Student: The target is a DUF2622 domain-containing protein from Pseudomonas, possibly just one domain of it.

Target sequence: MALYLVRVELFNANGDDYTELHDQLEARGLYRKIRADGGGVYDMPSGTYFGESELSTIRLQEWVSGVADPHSHPKAASVFVAQVGDWQSFLHRS

Starting nanobody, numbered sequentially along its chain: QVQLVESGGGLVQPGRSLRLSCAASGYIDKKARMAWYRQAPGKQRELVASIYGDGDANYADSVKGRFTISRDNGKNTVYLQMNSLKPEDTAVYYCNVPFFNYWGQGTQVTVSS

Modelled complex:
């Protein structure tokens, strides 16, 4: 399992599209929330997901694009995936 | 805030079955990966099984073929069906959401003659 940051932008999407995208990513362990070392839970910025996956960076990007692209038109979704080592943030509590 | 409440534990004879339930309440993502851990007296807590929001499951070698994890996302509940119970399965069983480190209080399972 590796830790990933995933950013997705959908084009011409509605609220139902975003809700379905969130559910699909969450079902495979990519959450719009993170847990800080002190135990609090914080909201990621819009369109941003954090979580663990056994997939490589390339495979995860391909999978996320496959999930997101049906919700995005006429452009395919923009998807960015980075494996996370050290991270720092200023976020608001959930 | 999140509460996880386990139920279904008890005293049973070897070879029998039990079904554990874990109900989640409060603010929890309905599709978060969930898990069962167990801790026997004097031993470290160990993973038993985990399940992704889409139903994909993983098991410890010691329980493969005997235990089945499942979930009902509509009820926000995860289950552990424990068949062919053995004395070495005796432990407190905990429900957990690993990524967020939420833990239940545990339910005792005792397997003895």
């Amino acid at each position: 399992m590796a830790l990933y940051l995933v950013r997705v932008e959908l084009f011409n999407a509605n609220g139902d599209d975003y809700t379905e995208l969130h559910d699909q990513l969450e079902a495979r362990g990519l959450y719009r929330k993170i847990r800080a070392d002190g135990g609090g839970v914080y909201d990621m910025p819009s369109g941003t997901y954090f979580g663990e996956s056994e997939l490589s960076t390339i495979r995860l990007q391909e999978w996320v694009s496959g999930v997101a692209d049906p919700h995005s038109h006429p452009k395919a979704a923009s998807v960015f995936v980075a494996q996370v080592g050290d991270w720092q943030s200023f976020l608001h509590r959930s | 805030q999140v509460q996880l409440v386990e139920s279904g534990g008890g005293l049973v004879q070897p070879g029998r079955s039990l079904r554990l339930s874990c109900a989640a309440s409060g603010y929890i993502d309905k599709k978060a990966r969930m898990a069962w851990y167990r801790q026997a007296p004097g031993k470290q807590r160990e993973l038993v099984a985990s399940i992704y929001g889409d139903g994909d499951a993983n098991y410890a070698d010691s329980v493969k073929g005997r235990f089945t994890i499942s979930r009902d996302n509509g009820k926000n509940t995860v289950y552990l069906q424990m068949n062919s119970l053995k004395p070495e399965d005796t432990a407190v069983y905990y429900c957990n959401v690993p990524f967020f480190n939420y833990w239940g209080q545990g339910t005792q399972v005792t397997v003895s003659s």

Tutor: All structures and effects discussed here are computed predictions, not measurements, so real binding may differ.

Student: What does Lys31Gln/Tyr52Phe do to the starting nanobody?

Tutor: Predicted affinity is much lower. In the baseline, Lys31 of CDR1 lies against the target's helical Asp23, Glu26 and Ala27, while Tyr52 of CDR2 rests on target Arg28. The variant gives up a positive charge and a hydroxyl, and has no reliable placement on the target. Either mutation could be responsible.

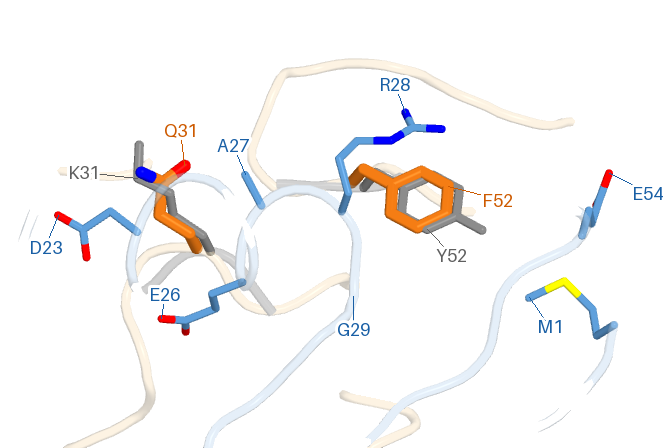
Lys31Gln/Tyr52Phe near target Asp23, Glu26, Ala27 and Arg28, with old side chains gray, new ones orange and target residues blue. Dashes in these pictures mark polar contacts in a single prediction; the text counts only contacts that most of the models share.

Student: How about Tyr27Ser/Gly53Asp?

Tutor: It underperforms in silico, and its pose is uncertain. The binder's Tyr27 touches and hydrogen-bonds to Lys33 on a target strand, and Gly53 makes a backbone-to-backbone hydrogen bond with target Ala27. Serine may be too short to reach, or aspartate may crowd that close approach.

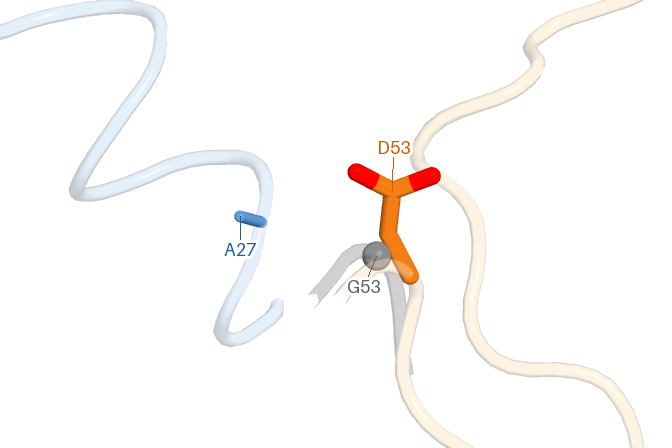
Gly53Asp beside target Ala27.

Student: And Lys31Phe/Arg33Pro, both in CDR1?

Tutor: Predicted affinity is higher, so this becomes the baseline. Phe31 keeps lysine's contacts with target Asp23, Glu26 and Ala27, including the backbone hydrogen bond to Glu26. Arg33's salt bridge to target Glu52 and backbone hydrogen bond to target Tyr31 disappear, and Pro33 sits against target Gly29 instead. The binder's Phe100 also gains a backbone hydrogen bond to target Arg35. A ring covering the helix and a stiffer loop may outweigh the lost salt bridge, but the credit belongs to the pair.

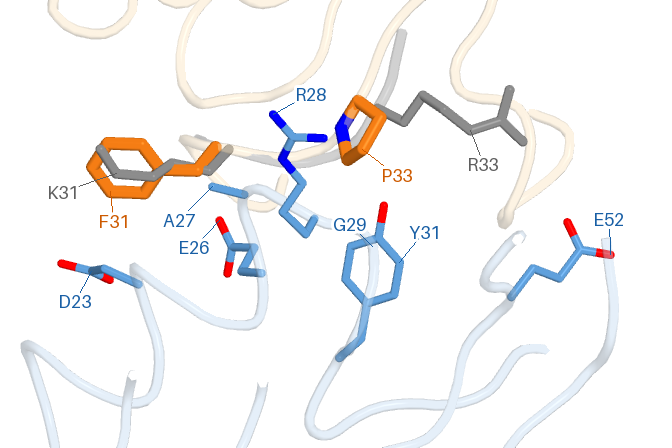
Lys31Phe/Arg33Pro with target Asp23, Glu26, Ala27, Gly29, Tyr31 and Glu52.

Student: What happens with Phe99Tyr in CDR3?

Tutor: Predicted affinity is essentially unchanged, and the baseline stays. Phe99 nestles against target Tyr31, Phe50 and Gly51, whereas tyrosine keeps only the Tyr31 contact. The hydroxyl seems tolerated, without offering any advantage.

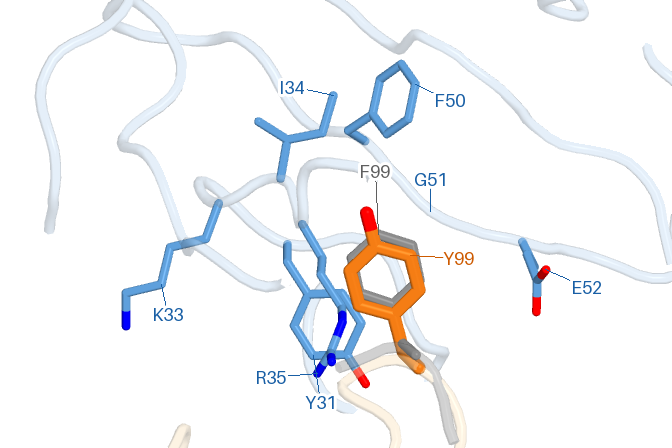
Phe99Tyr near target Tyr31, Phe50 and Gly51.

Student: What about Tyr52Gly?

Tutor: That is expected to hurt badly, leaving no dependable pose. Glycine removes the ring that lies against target Arg28 and makes the backbone more flexible. Aromatic rings pair well with arginine's flat, charged end, and since this mutation comes alone, the tyrosine side chain appears important.

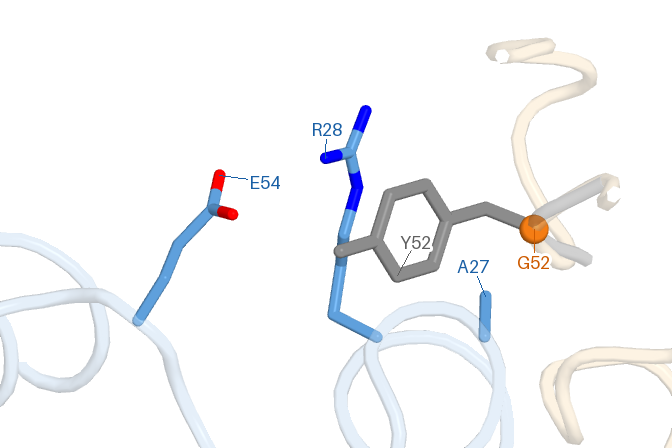
Tyr52Gly, overlaid on the baseline pose, with target Ala27, Arg28 and Glu54.

Student: How does Tyr27Pro/Gly53Leu fare?

Tutor: It underperforms by a wide margin in silico, with no trustworthy binding arrangement. Proline cannot reproduce Tyr27's hydrogen bond to target Lys33, and leucine adds bulk where Gly53 meets the backbone of target Ala27. These positions again change together, so their effects cannot be separated.

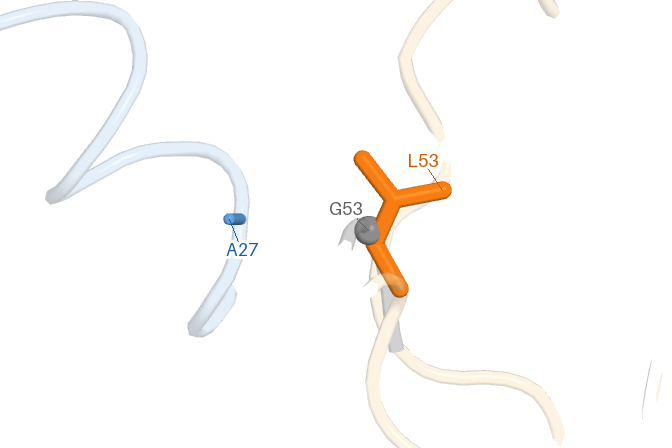
Gly53Leu next to target Ala27.

Student: What is predicted for Ala32Glu/Asp54His?

Tutor: A large drop in affinity, and the complex is poorly defined. The binder's small Ala32 touches Tyr31 in a target loop, and Asp54 in CDR2 forms a salt bridge with target Arg28. Glutamate may be too large and polar for the first spot, while histidine lacks the negative charge that suits the second.

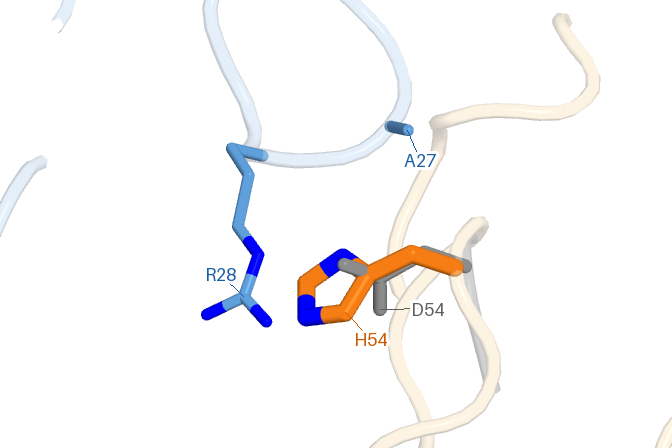
Asp54His, placed on the baseline pose, beside target Ala27 and Arg28.

Student: Suppose the variant is Tyr52Phe/Phe100Leu?

Tutor: It is expected to reduce affinity sharply, and no convincing pose emerges. Tyr52, on target Arg28, loses its hydroxyl. In CDR3, a smaller side chain replaces Phe100, which spans target Tyr31, Lys33, Arg35 and Val41. Both variants containing Tyr52Phe do poorly, which casts suspicion on it, though neither isolates it.

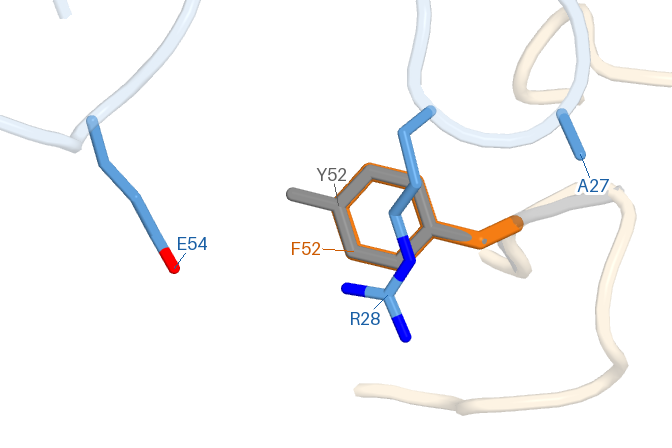
Tyr52Phe, superimposed on the baseline pose, near target Ala27, Arg28 and Glu54.

Student: And Tyr52Trp/Phe99Trp?

Tutor: Predicted affinity is far lower, with the nanobody's position unresolved. Tyr52 on target Arg28 and Phe99 on target Tyr31, Phe50 and Gly51 both become bulkier. One or both sites may lack room for a double ring, so being aromatic is apparently not enough.

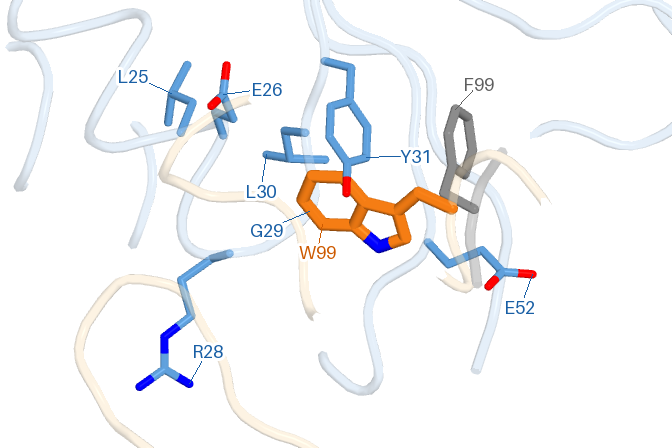
Phe99Trp, laid over the baseline pose, near target Glu26, Gly29, Tyr31 and Glu52.

Student: What does Phe31Tyr/Phe99Ile do?

Tutor: It is expected to hurt considerably, and the docking is unreliable. The binder's Phe31 gains a hydroxyl beside the target helix, while Phe99 trades its flat ring for a branched side chain. Isoleucine might fit poorly against target Tyr31, Phe50 and Gly51, but the hydroxyl could also be at fault.

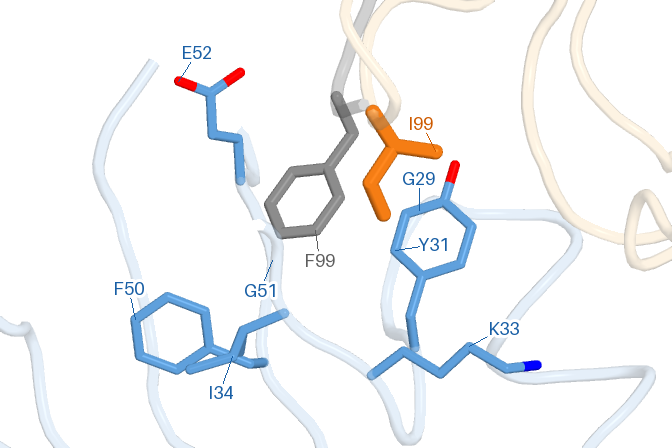
Phe99Ile, overlaid on the baseline pose, with target Tyr31, Phe50, Gly51 and Glu52.

Student: How about Asp29Phe in CDR1?

Tutor: This is expected to enhance affinity greatly, and it becomes the baseline. Asp29 touches target Glu26 and Tyr31, putting its negative charge close to that of Glu26. Phe29 keeps both contacts and also reaches target Lys33. The gain plausibly combines relief from repulsion with a broad nonpolar surface for the tyrosine ring and lysine chain to rest on.

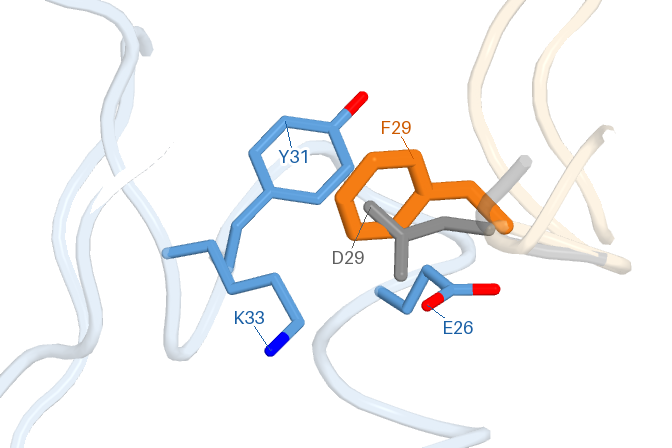
Asp29Phe among target Glu26, Tyr31 and Lys33.

Student: What about Ala32Tyr?

Tutor: Predicted affinity is much lower, and no clear pose remains. Ala32 meets target Tyr31 with only a methyl group, and there is probably no space for a ring. Crowding would also fit the earlier result with glutamate here.

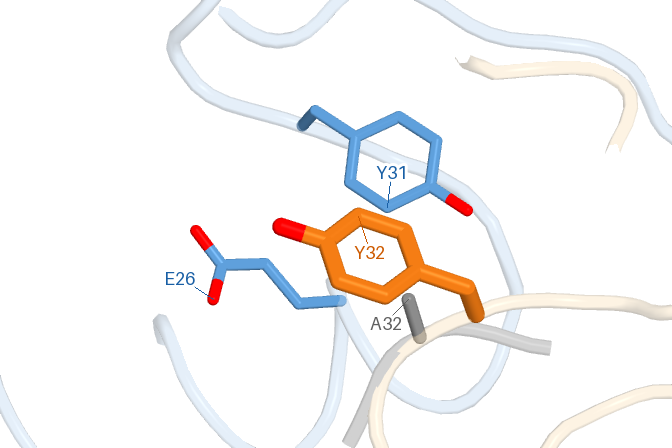
Ala32Tyr near target Glu26 and Tyr31.

Student: And Phe100Pro/Tyr102Asp in CDR3?

Tutor: The pair underperforms heavily in silico. Pro100 retains the backbone hydrogen bond to target Arg35 but loses phenylalanine's packing on Tyr31, Lys33, Ile34 and Arg35. Tyr102 only grazes target Arg35 and Val41, and aspartate makes no lasting contact. The binder's Phe99 also shifts from target Phe50, Gly51 and Glu52 toward Lys33, Ile34 and Arg35, suggesting an unfavorable rearrangement of the loop.

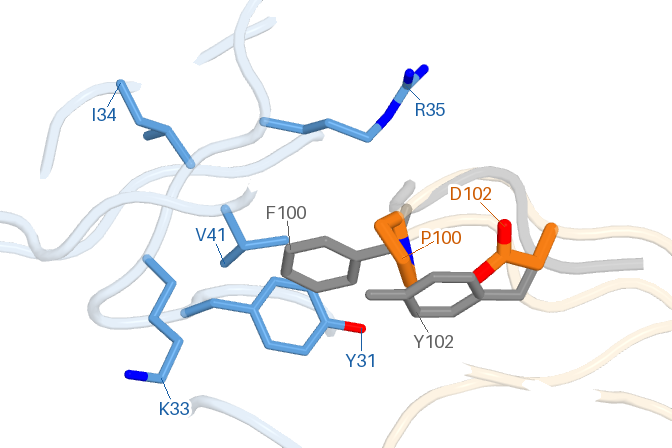
Phe100Pro/Tyr102Asp with target Tyr31, Lys33, Ile34, Arg35 and Val41.

Student: What comes of Val97Leu/Phe100Leu?

Tutor: It outperforms the baseline in silico and replaces it. Neither valine nor leucine at CDR3 position 97 touches the target consistently. Leu100 keeps the contact with target Tyr31 but gives up Lys33, Ile34 and Arg35, including the backbone hydrogen bond. The contacts do not explain the gain, and neither mutation can claim it alone. Leucine is evidently acceptable at 100 in this setting, which adds to the suspicion of Tyr52Phe.

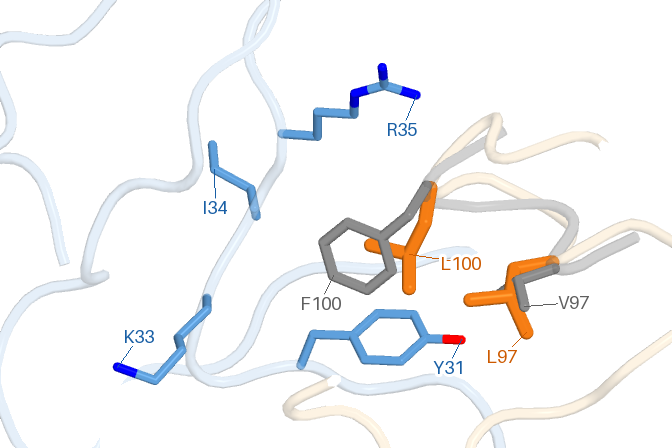
Val97Leu/Phe100Leu with target Tyr31, Lys33, Ile34 and Arg35.

Student: What if Phe31Lys/Pro33Arg restores those starting residues?

Tutor: That is expected to reduce affinity substantially. Lys31 holds on to target Glu26 and Ala27 but loses Asp23. Pro33's fit against target Ala27, Arg28 and Gly29 gives way to a backbone hydrogen bond from Arg33 to target Tyr31, without the original salt bridge. The binder's Tyr27 picks up target Val41, yet the result again favors the phenylalanine and proline pair.

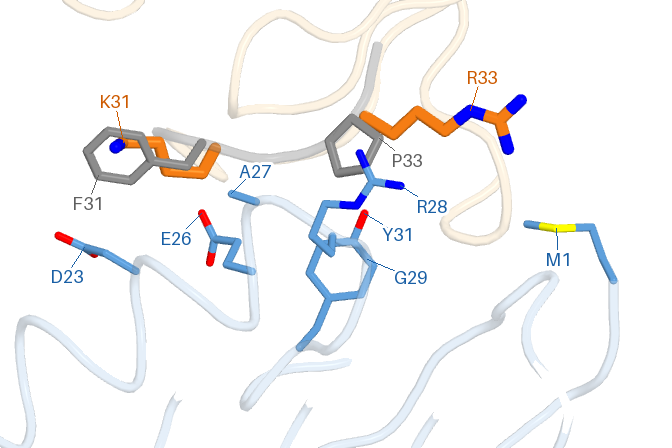
Phe31Lys/Pro33Arg near target Asp23, Glu26, Ala27, Arg28, Gly29 and Tyr31.

Student: How does Phe31Asn/Ala32Gly compare?

Tutor: Its predicted affinity is far lower. Asn31 hydrogen-bonds to the backbone of target Asp23 and still touches Glu26 and Ala27, but Phe31's backbone bond to Glu26 is gone. Gly32 only brushes target Glu26 and Tyr31. The binder's Lys30 loses its backbone bond to Glu26 and Pro33 slips off Ala27, although Tyr52 gains a hydrogen bond to target Glu54. Smaller side chains and added flexibility probably loosen CDR1.

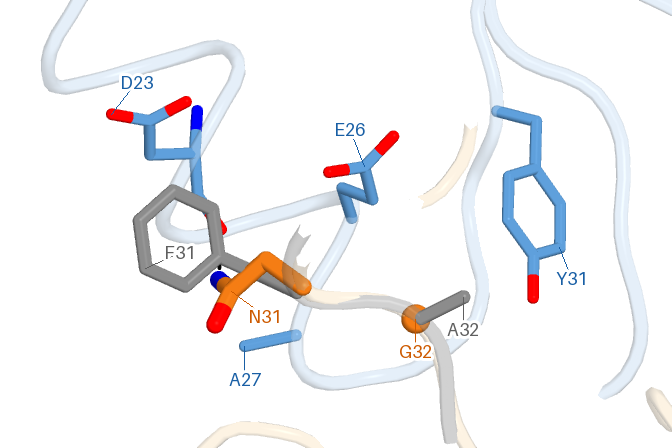
Phe31Asn/Ala32Gly beside target Asp23, Glu26, Ala27 and Tyr31.

Student: And Lys30His in CDR1?

Tutor: It is expected to hurt. Both residues make the same backbone hydrogen bond to target Glu26, so the contacts offer no explanation. Lysine's positive charge may suit this acidic stretch of helix better than a mostly neutral histidine.

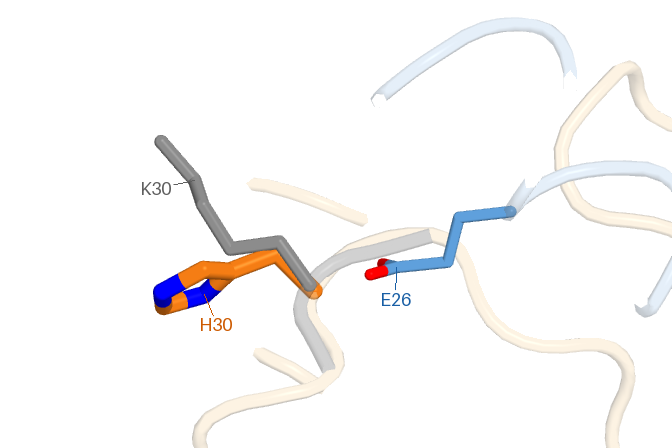
Lys30His next to target Glu26.

Student: What does Phe29Ser do?

Tutor: Predicted affinity is much lower, and the nanobody adopts a different pose. Phe29 lies against target Tyr31 and Lys33 in the baseline. Ser29 still touches Tyr31, makes a backbone hydrogen bond with it and hydrogen-bonds to target Glu52, but loses Lys33. Since serine is also uncharged, phenylalanine's advantage over aspartate probably involves the ring as well as the removal of charge.

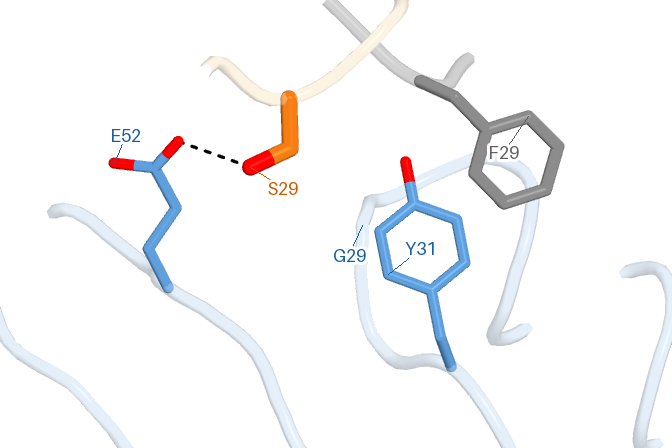
Phe29Ser, with the baseline binder laid onto the variant's pose, near target Gly29, Tyr31 and Glu52.

Student: Which design is best overall?

Tutor: The one carrying Asp29Phe/Lys31Phe/Arg33Pro/Val97Leu/Phe100Leu. It far outperforms the starting nanobody in silico, with a confidently modelled interface.

Final sequence: QVQLVESGGGLVQPGRSLRLSCAASGYIFKFAPMAWYRQAPGKQRELVASIYGDGDANYADSVKGRFTISRDNGKNTVYLQMNSLKPEDTAVYYCNLPFLNYWGQGTQVTVSS

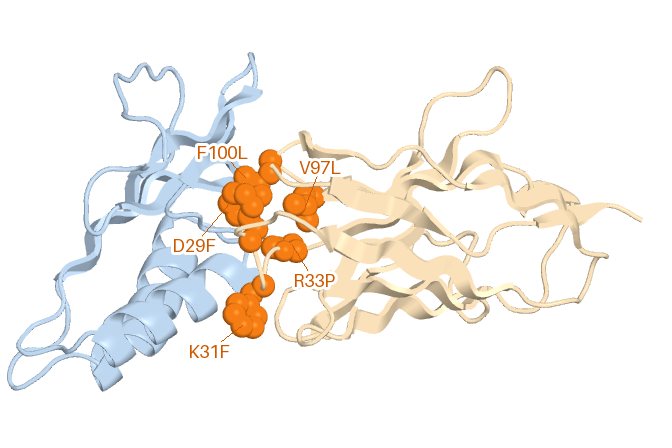
The whole final complex, with the target pale blue, the binder pale orange and side chains that differ from the start as orange spheres.

Student: So what does this target want from a binder?

Tutor: The predictions favor nonpolar side chains around target Tyr31 and along the neighboring helix. In CDR1, that means Phe29 against target Tyr31 and Lys33, a small Ala32 against Tyr31, and Phe31 over Asp23, Glu26 and Ala27, paired with Pro33 against Ala27, Arg28 and Gly29. Binder positions 30 and 31 make backbone hydrogen bonds to Glu26, and lysine is preferred to histidine at 30.

In CDR2, the modelled interface surrounds target Arg28 with Tyr52 and salt bridges from Asp54 and Asp56, while Gly53 meets the backbone of Ala27. In CDR3, Phe99 covers target Leu3, Tyr31, Phe50, Gly51 and Glu52, with tyrosine doing about as well when tried. Leu100, favored together with Leu97, touches Tyr31, and Asn101 and Tyr102 meet target Arg35.

The predictions argue against an acidic or small polar residue at binder position 29, bulk at 32 and removing the ring at 52. More tentatively, since these come only from paired mutations, they disfavor other rings at 52, side chains at 53, losing the charge at 54, tryptophan or isoleucine at 99 and proline at 100. New hydrogen bonds do not make up for lost packing in these variants.